The binder covers a largely helical surface of an ArpU family transcriptional regulator, where aromatic and aliphatic side chains lie beside a proline-containing loop and are bordered by charged residues. The starting minibinder has 72 residues and meets this surface mainly through its second and third helices. All structures and outcomes described here are model predictions, and none has been checked by experiment.

Target: MVKTASKVNDFLHNDLKEYLANAGMHKADLSSPQLTPDAVSHSNSNSAEDNIMKIFDYENKCWAVGCAINNCNKINRQILKSSVIKDISDAEQIMNIGYSDRTFYRKKQEALCEFANRIQYWAFKFNTNIEELRVYQSEENCV

Starting binder: DEDEEDEEELDELADRLYTGDLDGEELIEIAKELVALVKKGKFKNAKLVALARYARRKAFKAQNEEADEDDD

Modelled complex:
């Protein structure tokens, strides 16, 4: 639980930034994306297939992350959105909600773990790959 | 010719995407078809890429509309 939450927190604050940058997206898109058609232009996309497919894959990772957050239960997704999308510090969230430090930290750990449980389904749904974020104590040999 | 069939498919997908009342699953399927056309490399134009990106953005919004309302 603690190791899973730590891994998810690192992923959401580091890997997600990489995904957004490579996709040309902003983290605000994961909360309220703009539905405007991109401008149509005549451009000669030279040998761009591999680059475009990489951009699309990063976009799919971003959308999978956004769906995993938004489909958490209400309290957990609010904590995740506040921490990851709105960049609200733990101290500020504690003041706004009125939790004790201990209660907030426990709920944030639960939120990060719920994200880990949901992300693989959404990665599959968007046809992309995201590393396994659940940390297991040991590998078990089965007969 | 294969190019003419693909261009007609693109026009149909664009029409459904802009005018259709599609759910998130249908939008994901359209997005997959658009990506397949991009992968063929025969449509090296910004419209195809923009449509593929738009379809996925629209699919995401359709999948998360309820949660989005709650957090505002």
């Amino acid at each position: 639980m603690v190791k899973t939450a730590s891994k998810v927190n690192d992923f959401l604050h580091n890997d997600l930034k990489e995904y957004l940058a490579n996709a040309g997206m902003h983290k605000a898109d994961l909360s309220s994306p703009q539905l405007t058609p991109d401008a149509v232009s005549h451009s000669n996309s030279n040998s761009a297939e591999d680059n475009i497919m990489k951009i699309f894959d990063y976009e799919n990772k971003c959308w999978a992350v956004g769906c995993a957050i938004n489909n958490c239960n209400k309290i957990n997704r609010q904590i995740l959105k506040s921490s990851v999308i709105k960049d609200i510090s733990d101290a500020e969230q504690i003041m706004n909600i009125g939790y004790s430090d201990r209660t907030f930290y426990r709920k944030k750990q639960e939120a990060l773990c719920e994200f880990a449980n949901r992300i693989q389904y959404w990665a599959f749904k968007f046809n992309t790959n995201i590393e396994e974020l659940r940390v297991y104590q040991s590998e078990e040999n089965c007969v | 010719d294969e190019d003419e069939e693909d261009e007609e498919e693109l026009d149909e997908l664009a029409d459904r995407l802009y005018t259709g009342d599609l759910d998130g699953e249908e939008l994901i399927e359209i997005a997959k078809e658009l990506v397949a056309l991009v992968k063929k490399g025969k449509f090296k134009n910004a419209k195809l890429v923009a449509l593929a990106r738009y379809a996925r953005r629209k699919a995401f919004k359709a999948q998360n509309e309820e949660a989005d309302e709650d957090d505002d």

Scoring Arg57Lys suggests better binding than the starting design. The binder's third-helix arginine rests against target Pro33, Leu35 and Trp63. Lysine keeps these contacts and adds a hydrogen bond to the backbone of target Gln34, perhaps because its shorter side chain places the charged tip better. The mutation is retained.

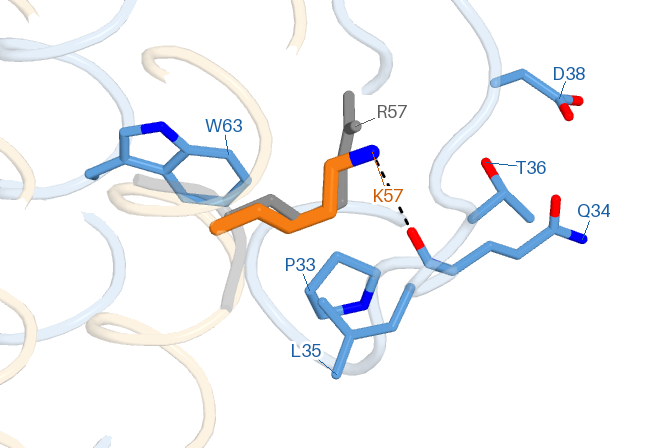
Arg57Lys near target Pro33, Gln34, Leu35 and Trp63, with the old side chain gray, the new one orange and target residues blue. The close-ups each come from a single predicted structure, whose polar contacts are dashed; the discussion ignores those that don't recur across predictions.

Introducing Val38Leu and Phe60Ile greatly lowers predicted affinity, leaving no reliable binding pose. Binder Val38, in the second helix, previously touched target Phe56, while binder Phe60, in the third, filled a pocket lined by target Leu30, Pro33, Trp63, Gly66 and Cys67. Branched isoleucine may fill it poorly, although either mutation could be responsible. Both are discarded.

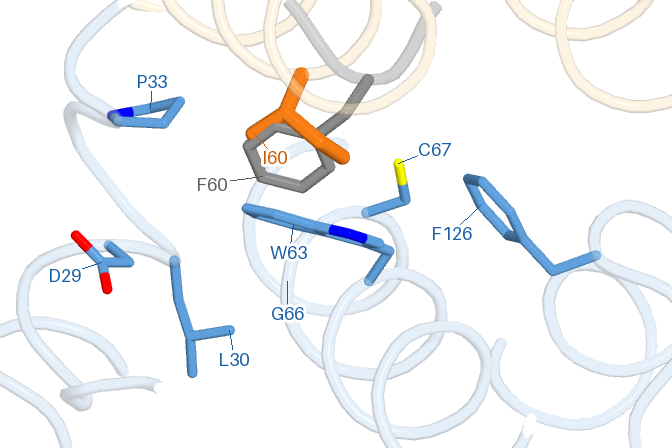
Phe60Ile among target Leu30, Pro33, Trp63 and Cys67.

The design bearing Arg53Ile and Phe60Ile is predicted to fall far below the best design so far, again without a dependable pose. Besides losing the ring at position 60, the binder gives up an arginine that lay against target Phe56 and paired with target Glu59, a salt bridge isoleucine cannot form. Neither mutation is kept.

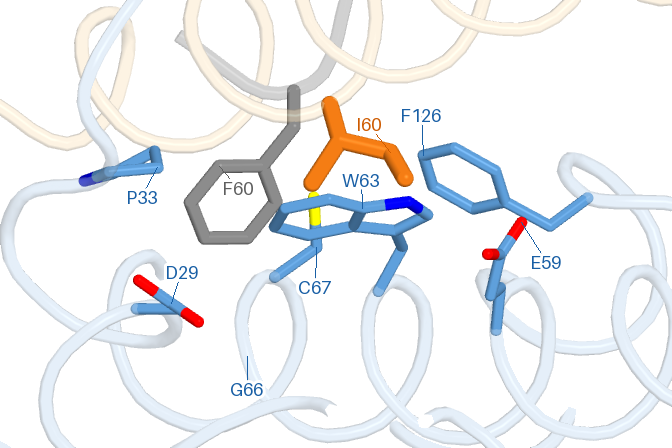
Phe60Ile near target Pro33, Trp63 and Cys67, with the variant laid onto the earlier design's pose.

Together, Phe60Gln, Lys61Leu and Asn64Thr severely hurt predicted binding and are rejected. Binder Lys61 lay along target Pro33 and Leu35, and binder Asn64 touched target Cys67 and Asn70 and hydrogen-bonded to Asn71. The new contacts cannot be placed with confidence, but polar glutamine is a plausible mismatch for the largely nonpolar pocket.

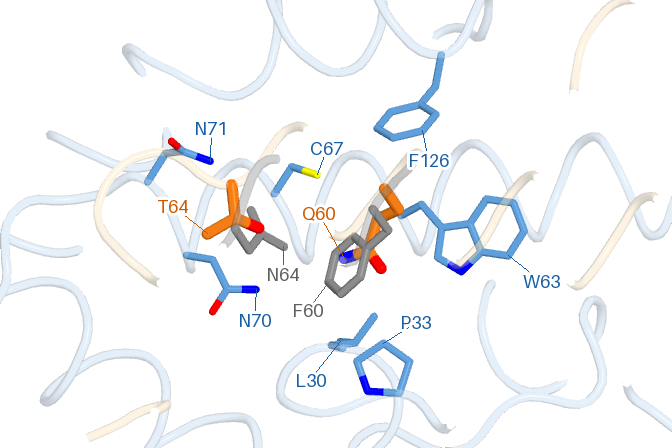
Phe60Gln and Asn64Thr near target Trp63, Cys67, Asn70 and Asn71.

The Phe60Leu and Lys61Leu mutations sharply compromise predicted affinity, yield no credible pose and are dropped. Leucine is hydrophobic but lacks phenylalanine's broad, flat face. Every design so far without a ring at binder position 60 has lost its pose, suggesting that the pocket needs one, though each carries other mutations too.

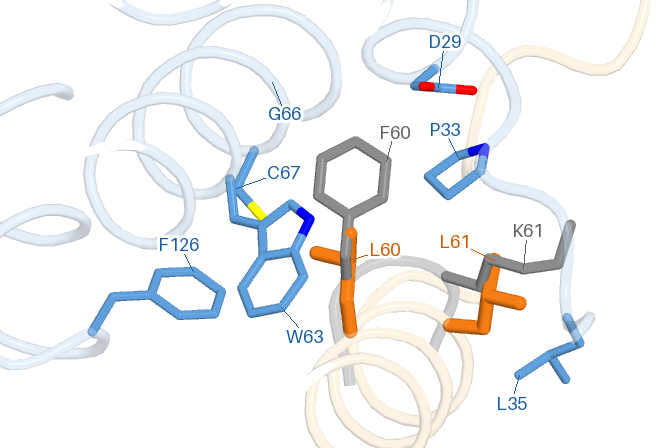
Phe60Leu and Lys61Leu near target Pro33, Leu35 and Trp63.

Scoring Val35Ser with Arg56Phe suggests improved binding. Binder position 35, in the second helix, trades contact with target Phe56 for a hydrogen bond to target Asn127. Binder position 56 gives up its hydrogen bonds and its salt bridge to target Glu59, and instead sets a ring against target Phe56, Asn60 and Phe126. Aromatic packing may outweigh the lost polar contacts, but the mutations are not separated and neighboring contacts also change. Both are carried forward.

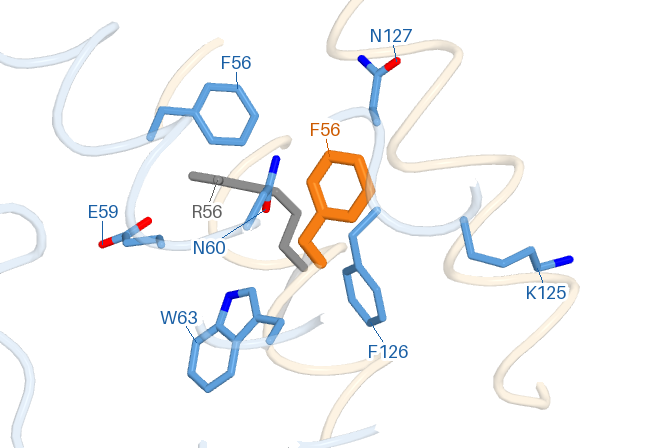
Arg56Phe among target Phe56, Glu59, Asn60 and Phe126.

Introducing Phe56Asn and Gln63Ile lowers predicted affinity. Binder Asn56 hydrogen-bonds to target Asn60 and still touches Phe126, but no longer meets target Phe56. Binder Ile63 contacts target Cys67 and Trp122 as glutamine did, so the lost ring is the likelier cause. The pair is set aside.

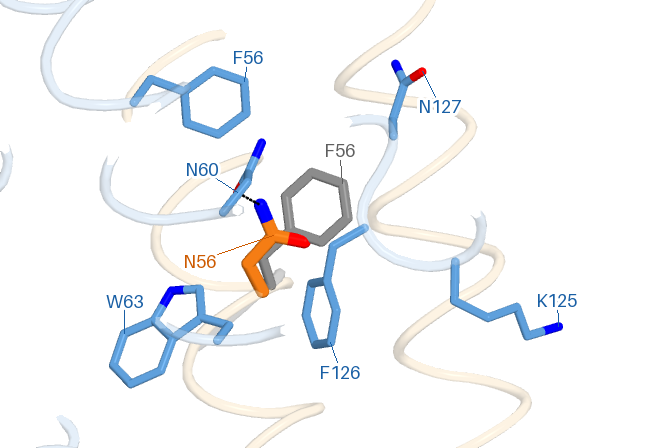
Phe56Asn near target Phe56, Asn60 and Phe126.

The design bearing Lys58Ala and Phe60Tyr is predicted to perform like the best design so far. Binder Ala58 still reaches target Leu35. Tyrosine preserves the ring's pocket contacts and adds a hydrogen bond to the backbone of target Leu30, while a salt bridge from binder Arg53 to target Asp38 disappears. Neither mutation is adopted.

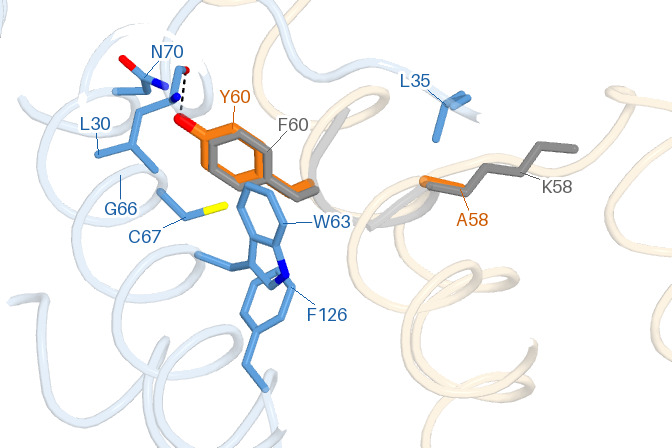
Phe60Tyr and Lys58Ala near target Leu30, Leu35 and Trp63.

In combination, Ala46Tyr and Arg53His badly hurt predicted binding. Binder position 46, previously without a steady partner, now touches target Ser43. Histidine at binder position 53 replaces arginine's salt bridges to target Asp38 and Glu59 with hydrogen bonds. A mostly neutral ring may suit these acids less well, although the bulky tyrosine could also contribute. Both are rejected.

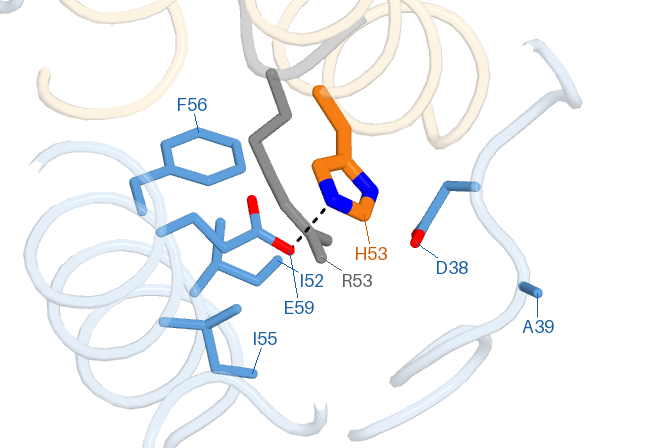
Arg53His near target Asp38, Phe56 and Glu59.

The Ala52Val and Asp68Lys mutations compromise predicted affinity and are discarded. Binder Val52 meets target Phe56 just as alanine did. Binder Asp68 only grazed target Ser31 and Lys81, and lysine finds no lasting partner. Repulsion from target Lys81 is possible, as is a cost from binder Arg53 again losing target Asp38, but the contacts do not settle the cause.

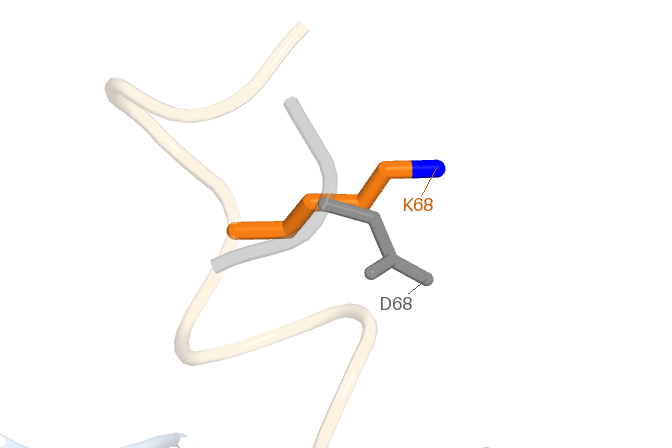
Asp68Lys, with the old binder laid onto the new pose and no target residue close enough to draw.

Scoring Tyr18Ser with Phe56Tyr suggests essentially unchanged binding. Serine in the binder's first helix loses tyrosine's contact with target Pro37, which appears dispensable. Binder Tyr56 meets target Phe56, Asn60 and Phe126 as phenylalanine did, suggesting that either ring serves. Neither mutation is retained.

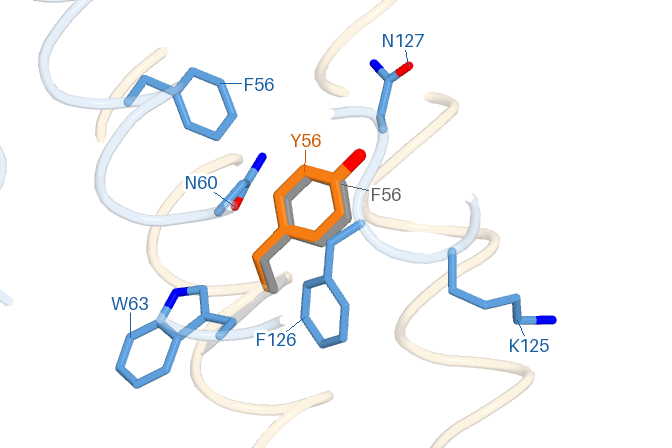
Phe56Tyr among target Phe56, Asn60 and Phe126.

Introducing Lys32Gln, Phe60Tyr and Gln63Tyr raises predicted affinity. Binder position 32 moves its hydrogen bond from the backbone of target Phe124 to that of Lys125, and no longer puts a positive charge beside that lysine. Binder Tyr60 fills the pocket and hydrogen-bonds to target Asn70 and the Leu30 backbone, while binder Tyr63 offers target Cys67 and Trp122 a broader surface. Phe60Tyr brought no gain alongside Lys58Ala, so the benefit may depend on its new companions. All three are kept.

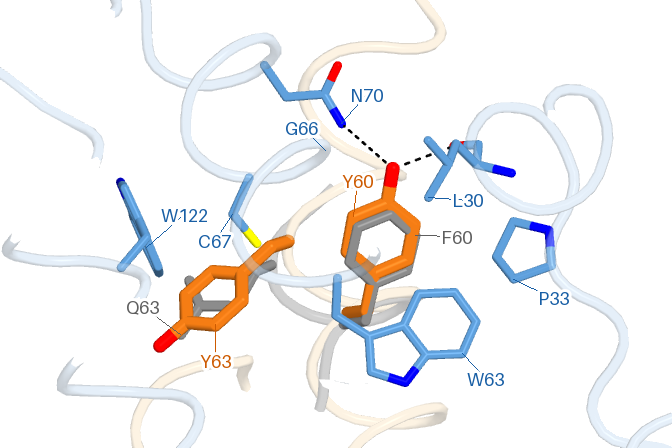
Phe60Tyr and Gln63Tyr near target Leu30, Cys67, Asn70 and Trp122.

The design bearing Lys57Met and Asp70Trp is predicted to match the best design so far. Methionine loses the hydrogen bond to target Gln34 but lies against Pro33, Leu35 and Trp63. Tryptophan, near the binder's C terminus, exchanges a salt bridge with target Arg77 for contact with Lys74. Added nonpolar contact may offset the polar losses. The pair is not adopted.

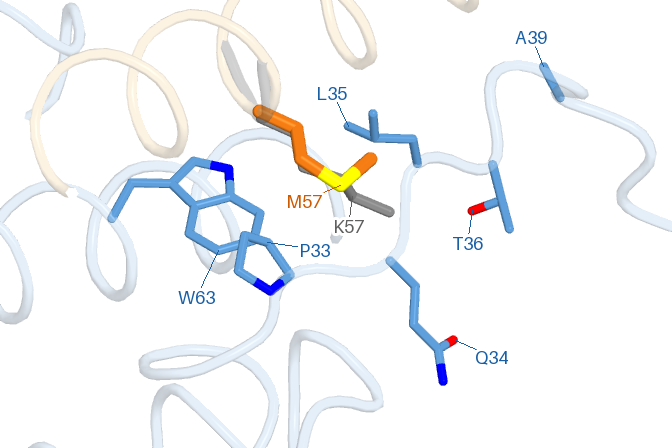
Lys57Met near target Pro33, Gln34, Leu35 and Trp63.

Combined, Val49His and Phe56Leu strongly hurt predicted binding and shift the pose. Binder position 49 moves from target Ile52 and Met53 to Ile52, Ile55 and Phe56, and hydrogen-bonds to Glu59. Binder Leu56 touches target Trp63 and Phe126 but leaves target Phe56, and the second helix loses contacts with target Lys125 and Asn127. Either the larger histidine or the missing ring could displace the binder. Both are dropped.

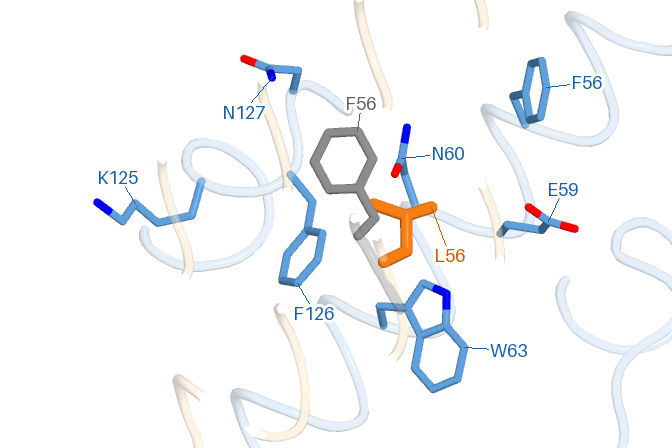
Phe56Leu near target Phe56, Trp63 and Phe126.

The Asn64Leu and Asp70Ser mutations boost predicted affinity. Binder position 64 exchanges hydrogen bonds with target Asn70 and the Ser31 backbone for packing against Ser31, Pro33 and Asn70. Binder Ser70 gives up the salt bridge to target Arg77 and gains no stable contact. Leucine covering the pocket's rim is the more plausible source of the gain, though it is not tested alone. Both are carried forward.

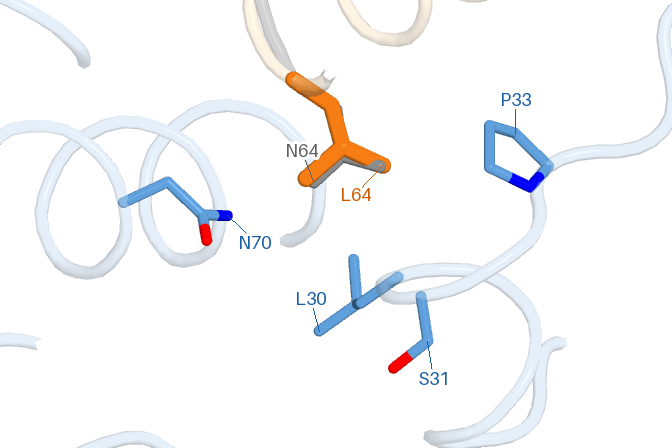
Asn64Leu among target Ser31, Pro33 and Asn70.

Scoring Lys42Gly with Ala67Val suggests little change in binding. Binder position 42 sits in a loop and has no persistent target contact before or after. Binder Val67 keeps alanine's contact with target Asn70 and reaches Arg77, while binder Asp68 loses a salt bridge to target Lys81, possibly an even exchange. Neither mutation is kept.

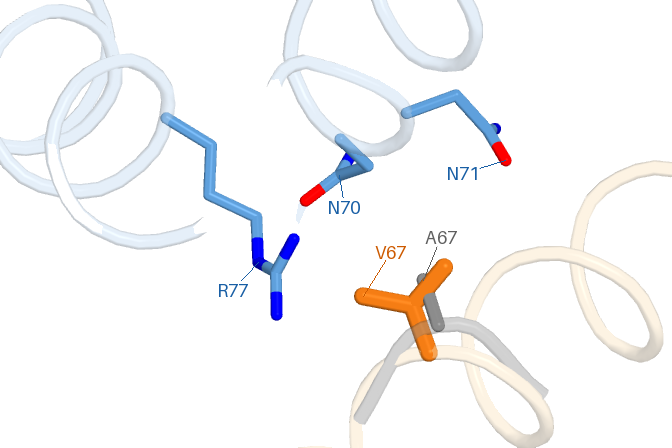
Ala67Val near target Asn70 and Arg77.

Introducing Lys44Arg and Lys58Ala leaves predicted affinity about the same. Arginine in the binder's loop only brushes target Glu49, where lysine had no steady partner. Binder Ala58 again preserves contact with target Leu35, suggesting that the long side chain adds little. Neither is retained.

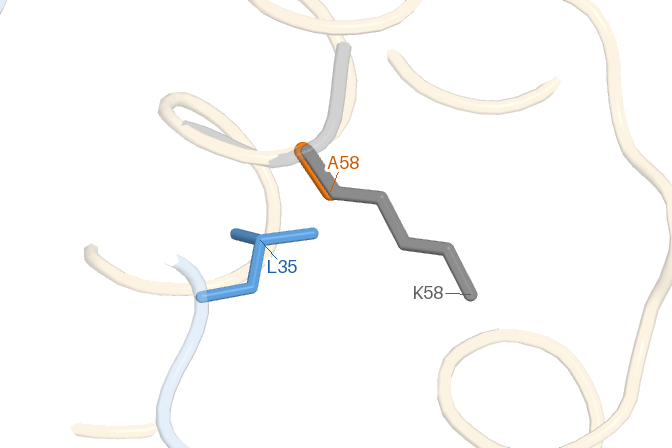
Lys58Ala beside target Leu35.

The best design overall carries Lys32Gln, Val35Ser, Arg56Phe, Arg57Lys, Phe60Tyr, Gln63Tyr, Asn64Leu and Asp70Ser. It is predicted to bind far better than the starting design, through a confidently modelled interface.

Final binder: DEDEEDEEELDELADRLYTGDLDGEELIEIAQELSALVKKGKFKNAKLVALARYAFKKAYKAYLEEADESDD

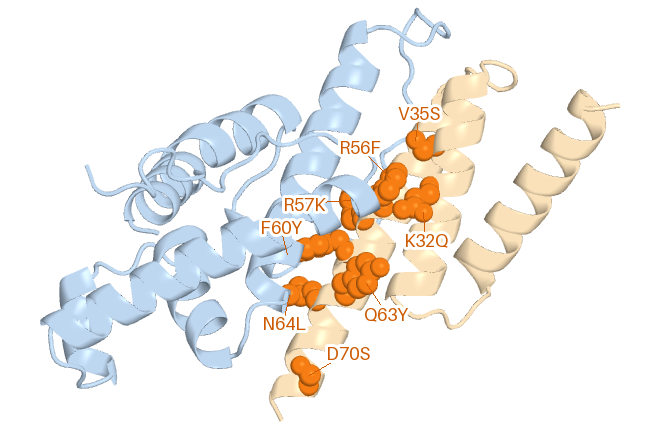
The final complex, with the target pale blue, the binder pale orange and side chains that differ from the start as orange spheres.

The predictions favor a binder whose third helix presents phenylalanine or tyrosine both at position 60, in the pocket bounded by target Leu30, Pro33, Trp63 and Cys67, and at position 56, between target Phe56 and Phe126. Around these rings they favor binder Arg53 opposite target Glu59, lysine or possibly methionine at 57 along the target loop, tyrosine at 63 against target Trp122, and leucine at 64 beside target Pro33. On the second helix, neutral polar residues at 32 and 35 suit the target's Lys125 backbone and Asn127. Apart from Lys57, these preferences are inferred from combined mutations. Binder positions 18, 42, 44, 58, 67 and 70 appear tolerant. The changes to avoid are aliphatic or small polar replacements for either ring and loss of Arg53, with added bulk at 46, 49 or 52 and a positive charge at 68 also suspect.